# A helical minibinder on peptidase S51

The starting design was an 81-residue helical minibinder, set against peptidase S51 from the Parcubacteria group. Nothing was assayed: all structures and all effects on binding were predicted by a model.

Target sequence: MKKLLLTSHGFSDEPVRQAFLKLLPKPSQELTAAIITTASVEWKEKNKYAVSTKQYFEELGFKKVSFIDIEFNDPNLLKNFDVIYLNGGNTFYLLHHLKKSGADKVLKEIADKTIIVGTSAGAVVLGPDIKIAARFDDERNTIGLKNFSALDLTDVIIIPHYRKELENDLKNFEKENDCHVTRLKDGQAIVIIGNAVEFI

Starting binder: MREEDRERFERLKERAERVQARAEAAKRAGDPRASRLQIYMAEVRYALRKVDGGLDSPAEYDEYLDEAEDLLDDMEELLNR

The two are predicted to dock like this:
């Protein structure tokens, strides 16, 4: 059964941490996690949020926590983990390398048995496309990505780090694309279990 | 909570129950709109939980009650297509 956790600010907030714990199929001491650091172009595994997330998994007692950069590492390594956490950063860069490496296919293959968590850019790519990023974060499309189709593990389209100042432009975006965008403030999340959706 | 906020909350809660029943019927019928309706409904439930849990100001009550109402308006529009 598919288990996704889409977040704006990762595990920084207690309600999100509690939602994550409810997804675990067995004690954390029996589980392994991989943190995909690819979206943090400059820092990768040295990114402070990736480091904090690794520390959190270690505090929970996960028996193995690994950083994986799918730009340079074999995406089949992802098959060896119970939890995959997609870190934030450059959404266009992340999507490009998900497709180029074949990690997109690996993630789709394991989605029914592996918990997939995304924060910010890492959550956006789990949806049908990244057109939201093309609208609101276009200056970061430095690689010139043209095809915005994403992993399509969920129909949920999010905008992370939501502020009220974005609302009018978001309404226009929704009208132009005939879609609904879920506004996620930092500290909010969406839990998806099979076909069930819960806003946290 | 001010009495007017409580009255509005109760009306929106009743409306949400009716709209949810319509959305569930669409899901049972295999309606392609079911996924989008489910996402809306999760957000309505969240907004109403915030109101039910108590807030610090009339402006905050207005914010979440407006949000719930806007989402319910969008759901009904989608259902009526």
């Amino acid at each position: 059964m598919k288990k996704l956790l889409l977040t704006s600010h990762g595990f920084s907030d207690e309600p999100v941490r509690q939602a994550f714990l409810k997804l675990l199929p067995k004690p954390s001491q029996e589980l392994t996690a991989a943190i995909i650091t690819t979206a943090s172009v400059e820092w990768k595994e040295k990114n402070k949020y990736a480091v904090s997330t690794k520390q959190y998994f270690e505090e929970l007692g996960f028996k193995k926590v690994s950083f994986i950069d799918i730009e340079f590492n074999d995406p089949n390594l992802l098959k060896n983990f119970d939890v995959i956490y997609l870190n934030g950063g450059n959404t266009f860069y992340l999507l490009h390398h998900l497709k180029k490496s074949g990690a997109d296919k690996v993630l789709k293959e394991i989605a029914d048995k592996t918990i997939i968590v995304g924060t910010s850019a890492g959550a956006v790519v789990l949806g049908p496309d990244i057109k939201i990023a093309a609208r609101f974060d276009d200056e970061r499309n430095t690689i010139g990505l043209k095809n915005f189709s994403a992993l399509d593990l969920t129909d949920v389209i999010i905008i992370p780090h939501y502020r009220k100042e974005l609302e009018n432009d978001l309404k226009n975006f929704e009208k132009e694309n005939d879609c609904h965008v879920t506004r996620l403030k930092d500290g909010q999340a969406i839990v998806i279990i099979g076909n069930a959706v819960e806003f946290i | 909570m001010r009495e007017e906020d409580r009255e509005r909350f109760e009306r929106l809660k009743e409306r949400a129950e009716r709209v949810q029943a319509r959305a569930e019927a669409a899901k049972r019928a295999g309606d392609p709109r079911a996924s989008r309706l489910q996402i809306y409904m999760a957000e309505v439930r969240y907004a109403l939980r915030k109101v039910d849990g108590g807030l610090d100001s009339p402006a905050e009550y207005d914010e979440y009650l407006d949000e719930a109402e806007d989402l319910l308006d969008d759901m009904e529009e989608l259902l009526n297509r």

The binder's second helix lay across target strands bearing Thr182 and Val197 to Ile200, and reached the loops around Asp155, Asp178 and His180. Its third helix added a salt bridge to Lys185. Each mutant was made from the best design so far, called the parent, and compared with it. Residues numbered above 81 are the target's; the rest are the binder's unless stated otherwise.

## 1. Tyr46Phe

Tyr46, on the second helix, hydrogen-bonded to Gln188 and packed against Phe199 and Ile200. In the prediction, Tyr46Phe appeared to have little effect on binding. Phenylalanine lost the hydrogen bond but kept the packing, suggesting that the ring mattered more than its hydroxyl. The parent was retained.

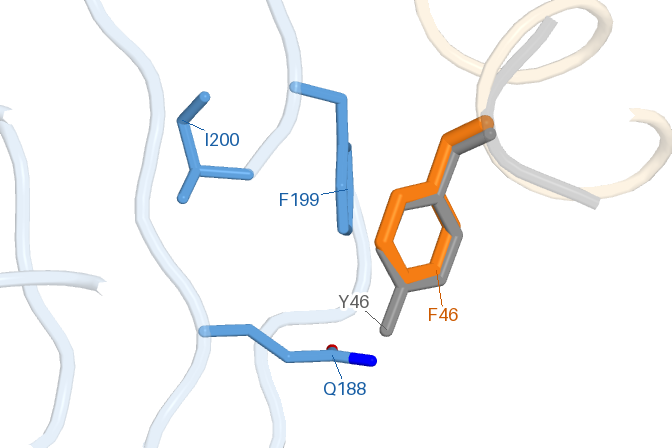
Tyr46Phe beside Gln188, Phe199 and Ile200, with the old side chain gray, the new one orange and target residues blue. Dashes in these pictures mark polar contacts in a single prediction; the text follows the consensus of the predictions, so the two can differ.

## 2. Arg36Tyr/Gln38Asn

Near the start of the second helix, Arg36 formed a salt bridge with Asp178, hydrogen-bonded to its backbone and rested on Cys179. Gln38 bonded to the Asn195 backbone and touched Val197.

For this mutant, predicted binding was diminished. Tyr36 lay against Asp155 instead, and the shorter Asn38 kept only the backbone bond. Arg81 also lost its salt bridge to Asp178. Leaving that carboxylate unpaired may have been costly, although the replacements were not separated.

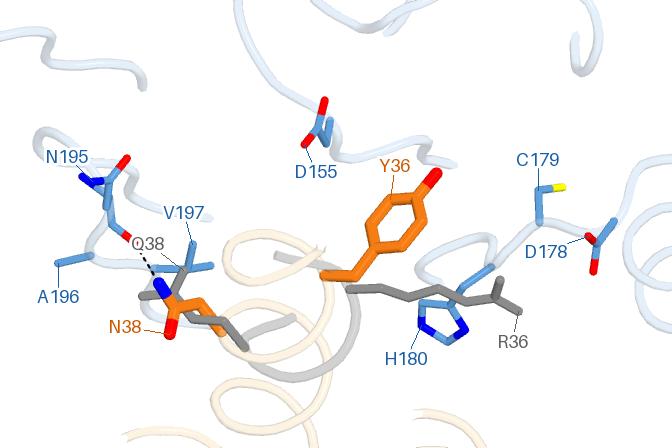
Arg36Tyr/Gln38Asn with Asp155, Asp178, Cys179, Asn195 and Val197.

## 3. Gln38Glu/Glu63Tyr

Gln38 met Asn195 and Val197, while Glu63 made the third helix's salt bridge to Lys185. The computed verdict, in short, was likely worse binding. The binder took a different pose, with Glu38 grazing Thr142 and Tyr63 against the target's Tyr49. Glutamate cannot ordinarily donate a hydrogen bond as glutamine does, and tyrosine lacks the charge to pair with lysine; either loss could have unsettled the original pose.

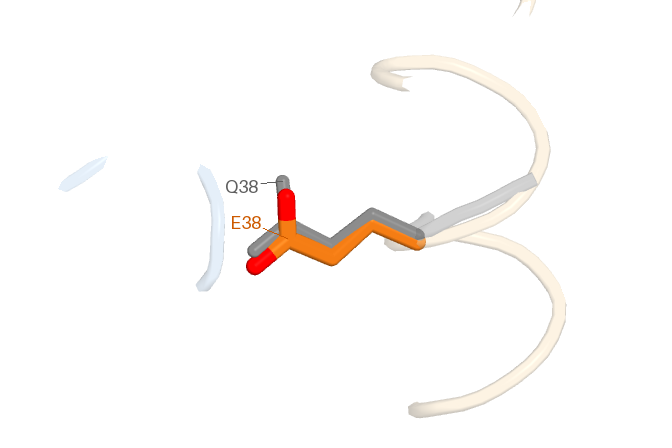
Gln38Glu, with the parent superposed on the mutant's pose and no target residue near enough to draw.

## 4. Gln38His/Tyr46Phe

Both Gln38 and Tyr46 combined packing with a hydrogen bond, to the Asn195 backbone and Gln188 respectively. In terms of predicted binding, the replacements made the binder inferior to the parent. His38 still touched Val197, and Phe46 packed against Gln188, Phe199 and Ile200, but both hydrogen bonds were gone. Since Tyr46Phe alone had been neutral, the likelier cause was histidine, whose rigid ring may have been unable to meet the backbone as the flexible amide had.

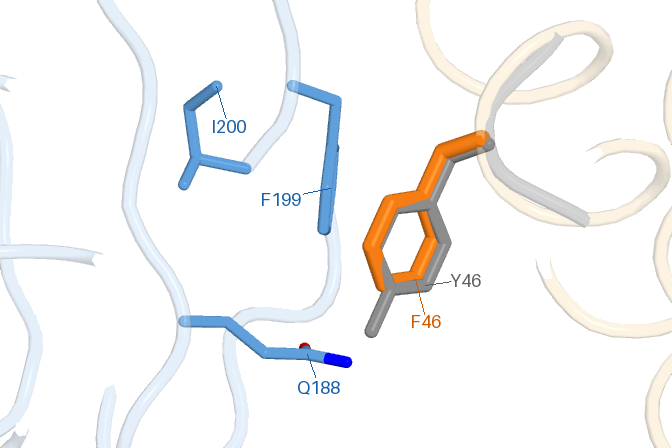
Tyr46Phe in the double mutant, with Gln188, Phe199 and Ile200.

## 5. Ile39Phe/Leu71Phe

Ile39 sat against Asp155 and Val156, and Leu71, on the third helix, only brushed His180. Together the replacements appeared to impair modelled binding severely. The binder settled elsewhere, with Phe39 on the target's Val41 and Phe71 making no lasting contact. The original interface may have lacked room for one or both rings.

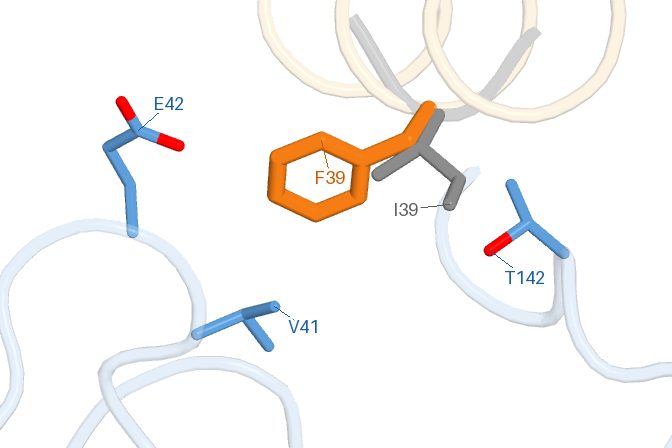
Ile39Phe near the target's Val41, Glu42 and Thr142, with the parent superposed on the mutant's pose.

## 6. Glu43Ala/Arg81Leu

Glu43, midway along the second helix, hydrogen-bonded to His180 and Thr182 and packed against both and Phe199. The terminal Arg81 paired with Asp178.

Predicted binding of this mutant was greatly diminished. Ala43 kept only Phe199, which Ala42 now also touched, and Leu81 found no steady partner. Gln38 slipped off Val197, and Ile39 off Asp155. The central hydrogen bonds had plausibly held the helix in register, but the loss of the terminal salt bridge may have shared the blame.

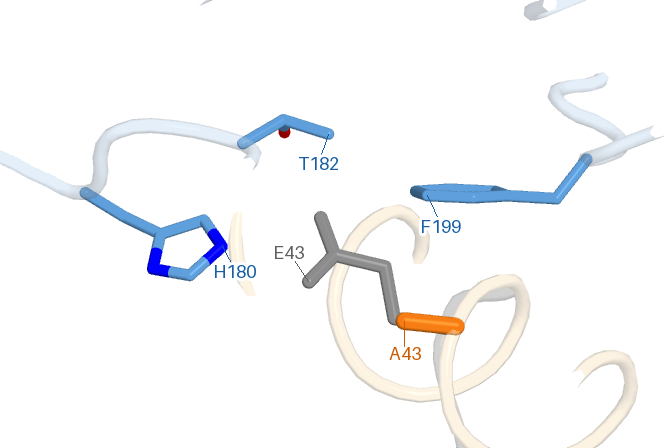
Glu43Ala with His180, Thr182 and Phe199.

## 7. Ala42Val

The methyl group of Ala42 rested on Val197. Briefly put, the prediction for Ala42Val was much worse binding. The pose shifted, bringing Val42 against Thr142, while Ile39 left Asp155 and Arg45 lost its hydrogen bond to the Val197 backbone. The helix probably approached the strand too closely here to admit a branched side chain, however hydrophobic.

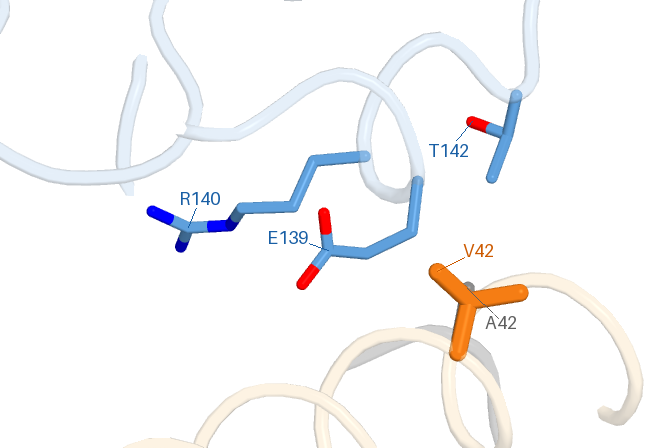
Ala42Val near Glu139, Arg140 and Thr142, with the parent superposed on the mutant's pose.

## 8. Arg36Lys/Glu43Asp

Arg36 engaged Asp178 and Cys179, and Glu43 bonded to His180 and Thr182; both replacements conserved charge. As modelled, they left the binder inferior to the parent. In a different pose, Lys36 had no stable contact and Asp43 paired with Arg140. Charge alone apparently did not suffice: lysine lacks arginine's spread of hydrogen-bond donors, and aspartate is a methylene shorter than glutamate.

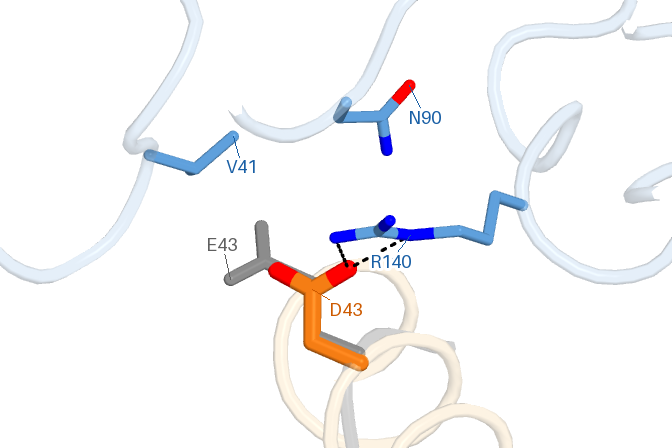
Glu43Asp near the target's Val41, Asn90 and Arg140, with the parent superposed on the mutant's pose.

## 9. Asp56Leu

Asp56 lay in the loop between the second and third helices, without a steady target contact. Asp56Leu appeared to leave predicted binding essentially unchanged. Leucine also stayed clear of the target, which probably explained the indifference to so different a side chain. The replacement was not kept.

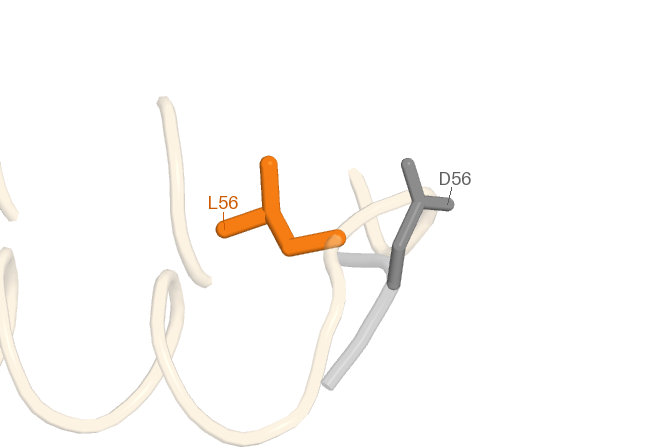
Asp56Leu, with no target residue close enough to be shown.

## 10. Tyr40Phe

Tyr40, on the second helix, packed against His180. With its hydroxyl removed, computed binding was sharply diminished. Phe40 still lay on His180, and Arg45 and Arg49 even gained salt bridges to Glu198, although Arg36 left Cys179. These contacts did not account for so large a decline. A wholly nonpolar side chain may have been ill suited to the polar surroundings.

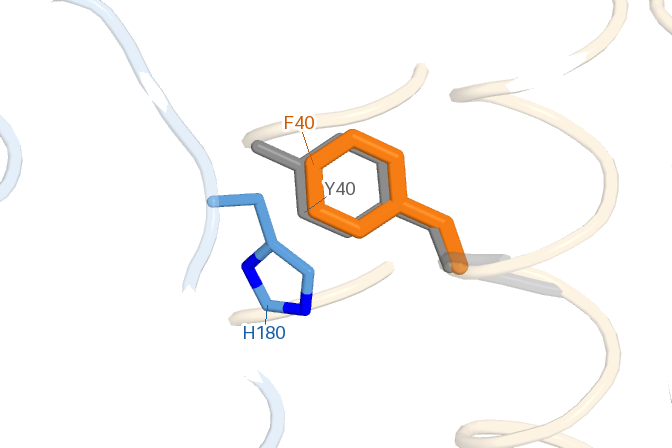
Tyr40Phe next to His180.

## 11. Glu43Asp/Arg45Phe

Glu43 bonded to His180 and Thr182, and Arg45 to the backbone of Val197. The short version of the prediction was far worse binding. The pose changed, Asp43 again paired with Arg140, and Phe45, which has no hydrogen-bonding side chain, made no persistent contact. That both Asp43 mutants moved toward Arg140 hinted that the original site needed glutamate's reach, though aspartate was never tried alone.

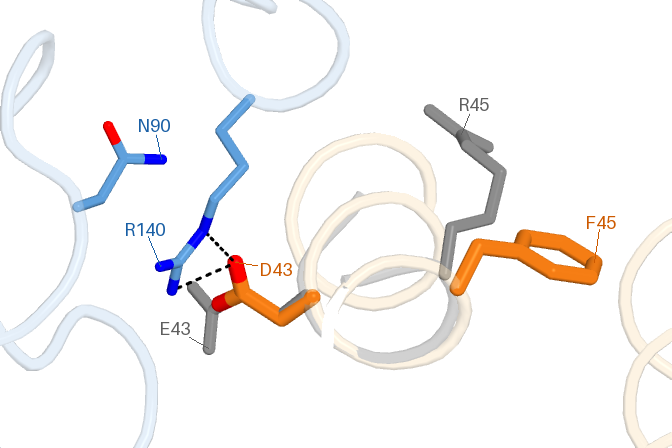
Glu43Asp/Arg45Phe with Asn90 and Arg140, the parent superposed on the mutant's pose.

## 12. Arg36Ser/Ala42Asp

Arg36 held the loop at Asp178, and Ala42 fitted against Val197. For binding the target, this pair was predicted to be far inferior to the parent. No reliable pose emerged, so new contacts could not be assigned. Serine would have given up the salt bridge, and aspartate would have pressed a charge against a hydrophobic side chain; either might have been damaging.

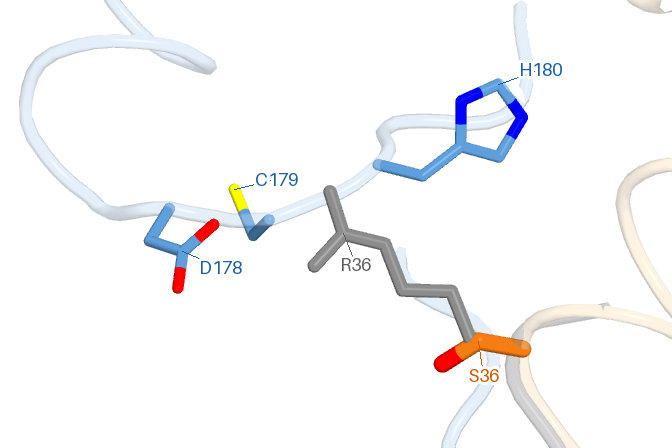
Arg36Ser with Asp178, Cys179 and His180, the mutant superposed on the parent's pose.

## 13. Ala42Arg/Arg49Tyr

Ala42 touched Val197, and Arg49, two turns along, hydrogen-bonded to the Phe199 backbone. These replacements appeared to weaken predicted binding drastically, and the binder could not be placed with any certainty. Arginine was probably too bulky at position 42, where even valine had fared badly. The effect of Tyr49 could not be separated.

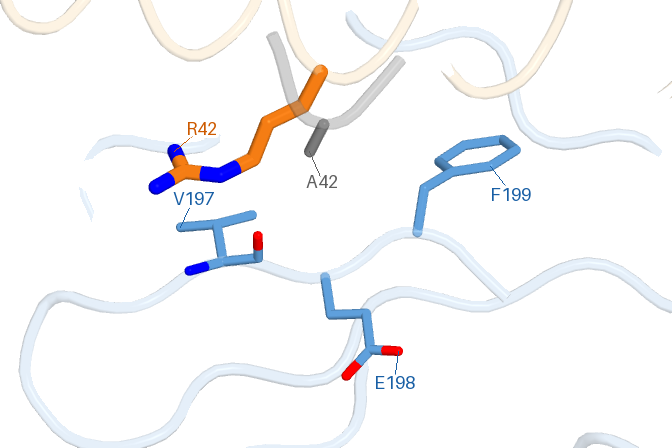
Ala42Arg with Val197, Glu198 and Phe199.

## 14. Ile39Val/Glu63Asp

Ile39 packed against Asp155 and Val156, and Glu63 paired with Lys185. In this mutant, each side chain one carbon shorter, modelled binding was diminished. Val39 only skimmed Val156, His180 and Thr182, while Asp63 lost the salt bridge and lay loosely by Lys164. Both seemed to fall short of their former partners.

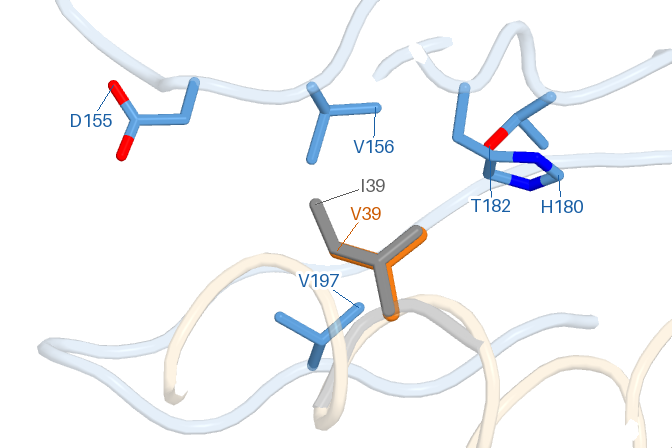
Ile39Val among Asp155, Val156, His180, Thr182 and Val197.

## 15. Tyr40Gln/Asp70Ser

Tyr40 lay on His180, whereas Asp70, on the third helix, had no regular target contact. In brief, the model indicated likely better binding, and this mutant became the parent.

Gln40 kept the His180 contact, and Arg36 now packed there too. Ser70 hydrogen-bonded to Lys171, which also formed a salt bridge with Asp74, while Gln38 lost touch with Val197. A slimmer polar residue at 40 and a neutral one at 70 may have let the third helix approach the target helix bearing Lys171. Neither replacement could be credited alone.

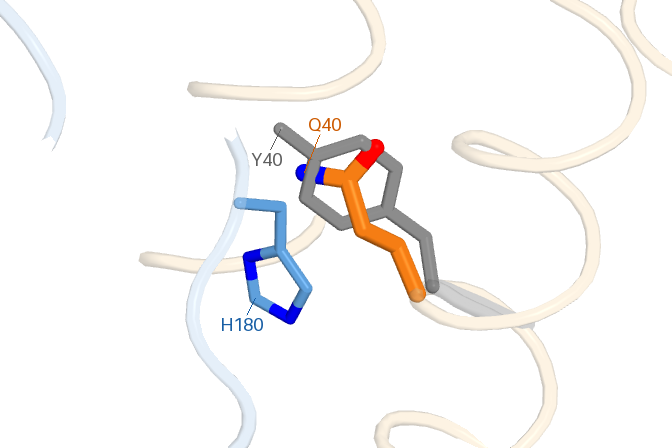
Tyr40Gln next to His180.

## 16. Tyr46Phe

In the new parent, Tyr46 still bonded to Gln188 and packed against Phe199 and Ile200. In terms of predicted binding, Tyr46Phe was on par with that parent. The ring kept its hydrophobic partners, the hydrogen bond disappeared, and Gln38 regained Val197. The hydroxyl again seemed dispensable, but with no clear gain, tyrosine stayed.

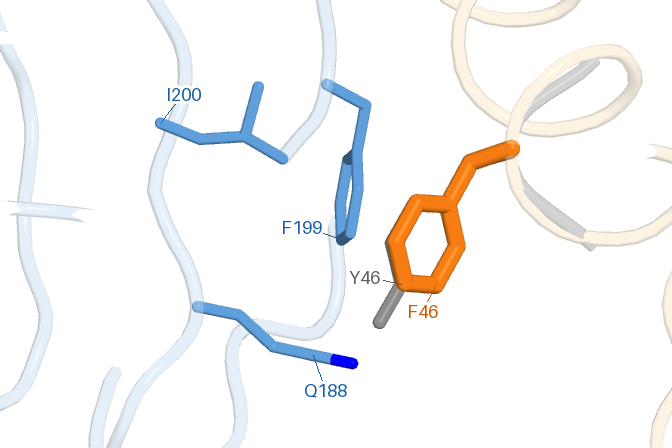
Tyr46Phe in the Gln40/Ser70 background, with Gln188, Phe199 and Ile200.

## 17. Glu67Arg

Glu67, a turn before Ser70, made no sustained contact with the target. Glu67Arg appeared to improve computed binding and was carried forward. The contacts did not explain this: Arg67 came close to the like-charged Arg183, and Glu43 lost its packing against His180. Reversing the charge may have eased repulsion from the target's nearby Glu167, although no salt bridge was seen.

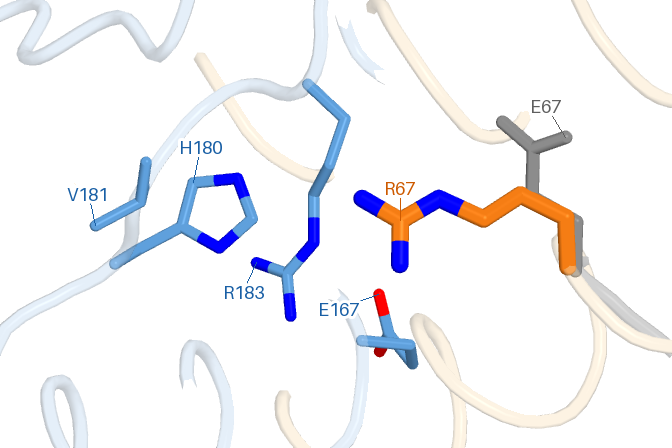
Glu67Arg with Glu167, His180, Val181 and Arg183.

## 18. Gln40Phe

Gln40 rested against His180 in the parent, which now also carried Arg67. For the phenylalanine mutant, predicted binding was greatly diminished. Phe40 kept the His180 contact, Ala42 gained one with Glu198, and Asp74 moved away from the like-charged Glu174, none of which suggested a penalty. Phenylalanine had nevertheless fared badly in place of both tyrosine and glutamine, pointing to a preference for a polar tip.

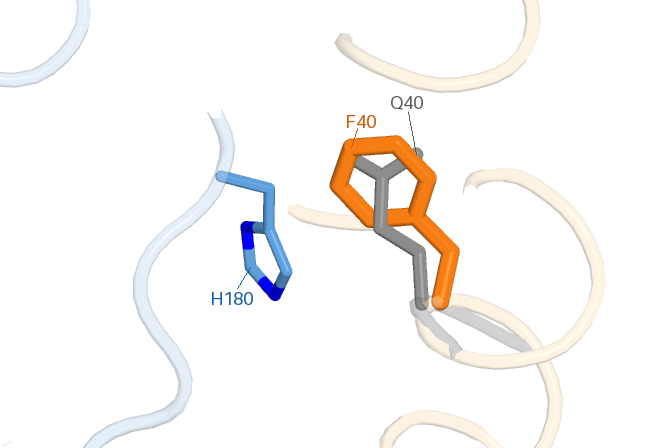
Gln40Phe next to His180.

## What the target asked of a binder

The best design was Tyr40Gln/Glu67Arg/Asp70Ser, with a confidently modelled interface and predicted binding far better than at the start.

Final binder: MREEDRERFERLKERAERVQARAEAAKRAGDPRASRLQIQMAEVRYALRKVDGGLDSPAEYDEYLDRAESLLDDMEELLNR

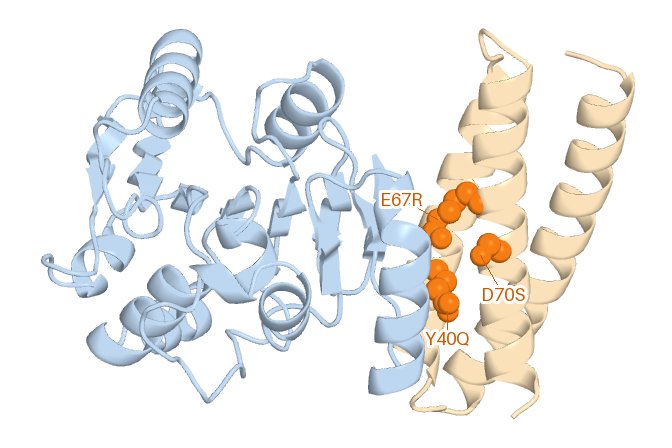
The final complex, with the target pale blue, the binder pale orange and the side chains changed from the start as orange spheres.

The predictions favored a second helix fitted closely to the target's strands. Position 42 was best left as alanine against Val197, and position 46 was served by either tyrosine or phenylalanine over Phe199 and Ile200. Position 40, beside His180, favored a polar-tipped residue, with glutamine in the best design.

On evidence from double mutants, the predictions also favored Glu43 for His180 and Thr182, Ile39 for Asp155 and Val156, Arg36 for Asp178, and Gln38 for the Asn195 backbone. The third helix did best with Glu63 reaching Lys185, arginine at 67, and Ser70 and Asp74 meeting Lys171.

The changes to avoid, by these predictions, were added bulk at 42, phenylalanine at 40, and shorter substitutes at the established contacts, even those that preserved charge or hydrophobic character.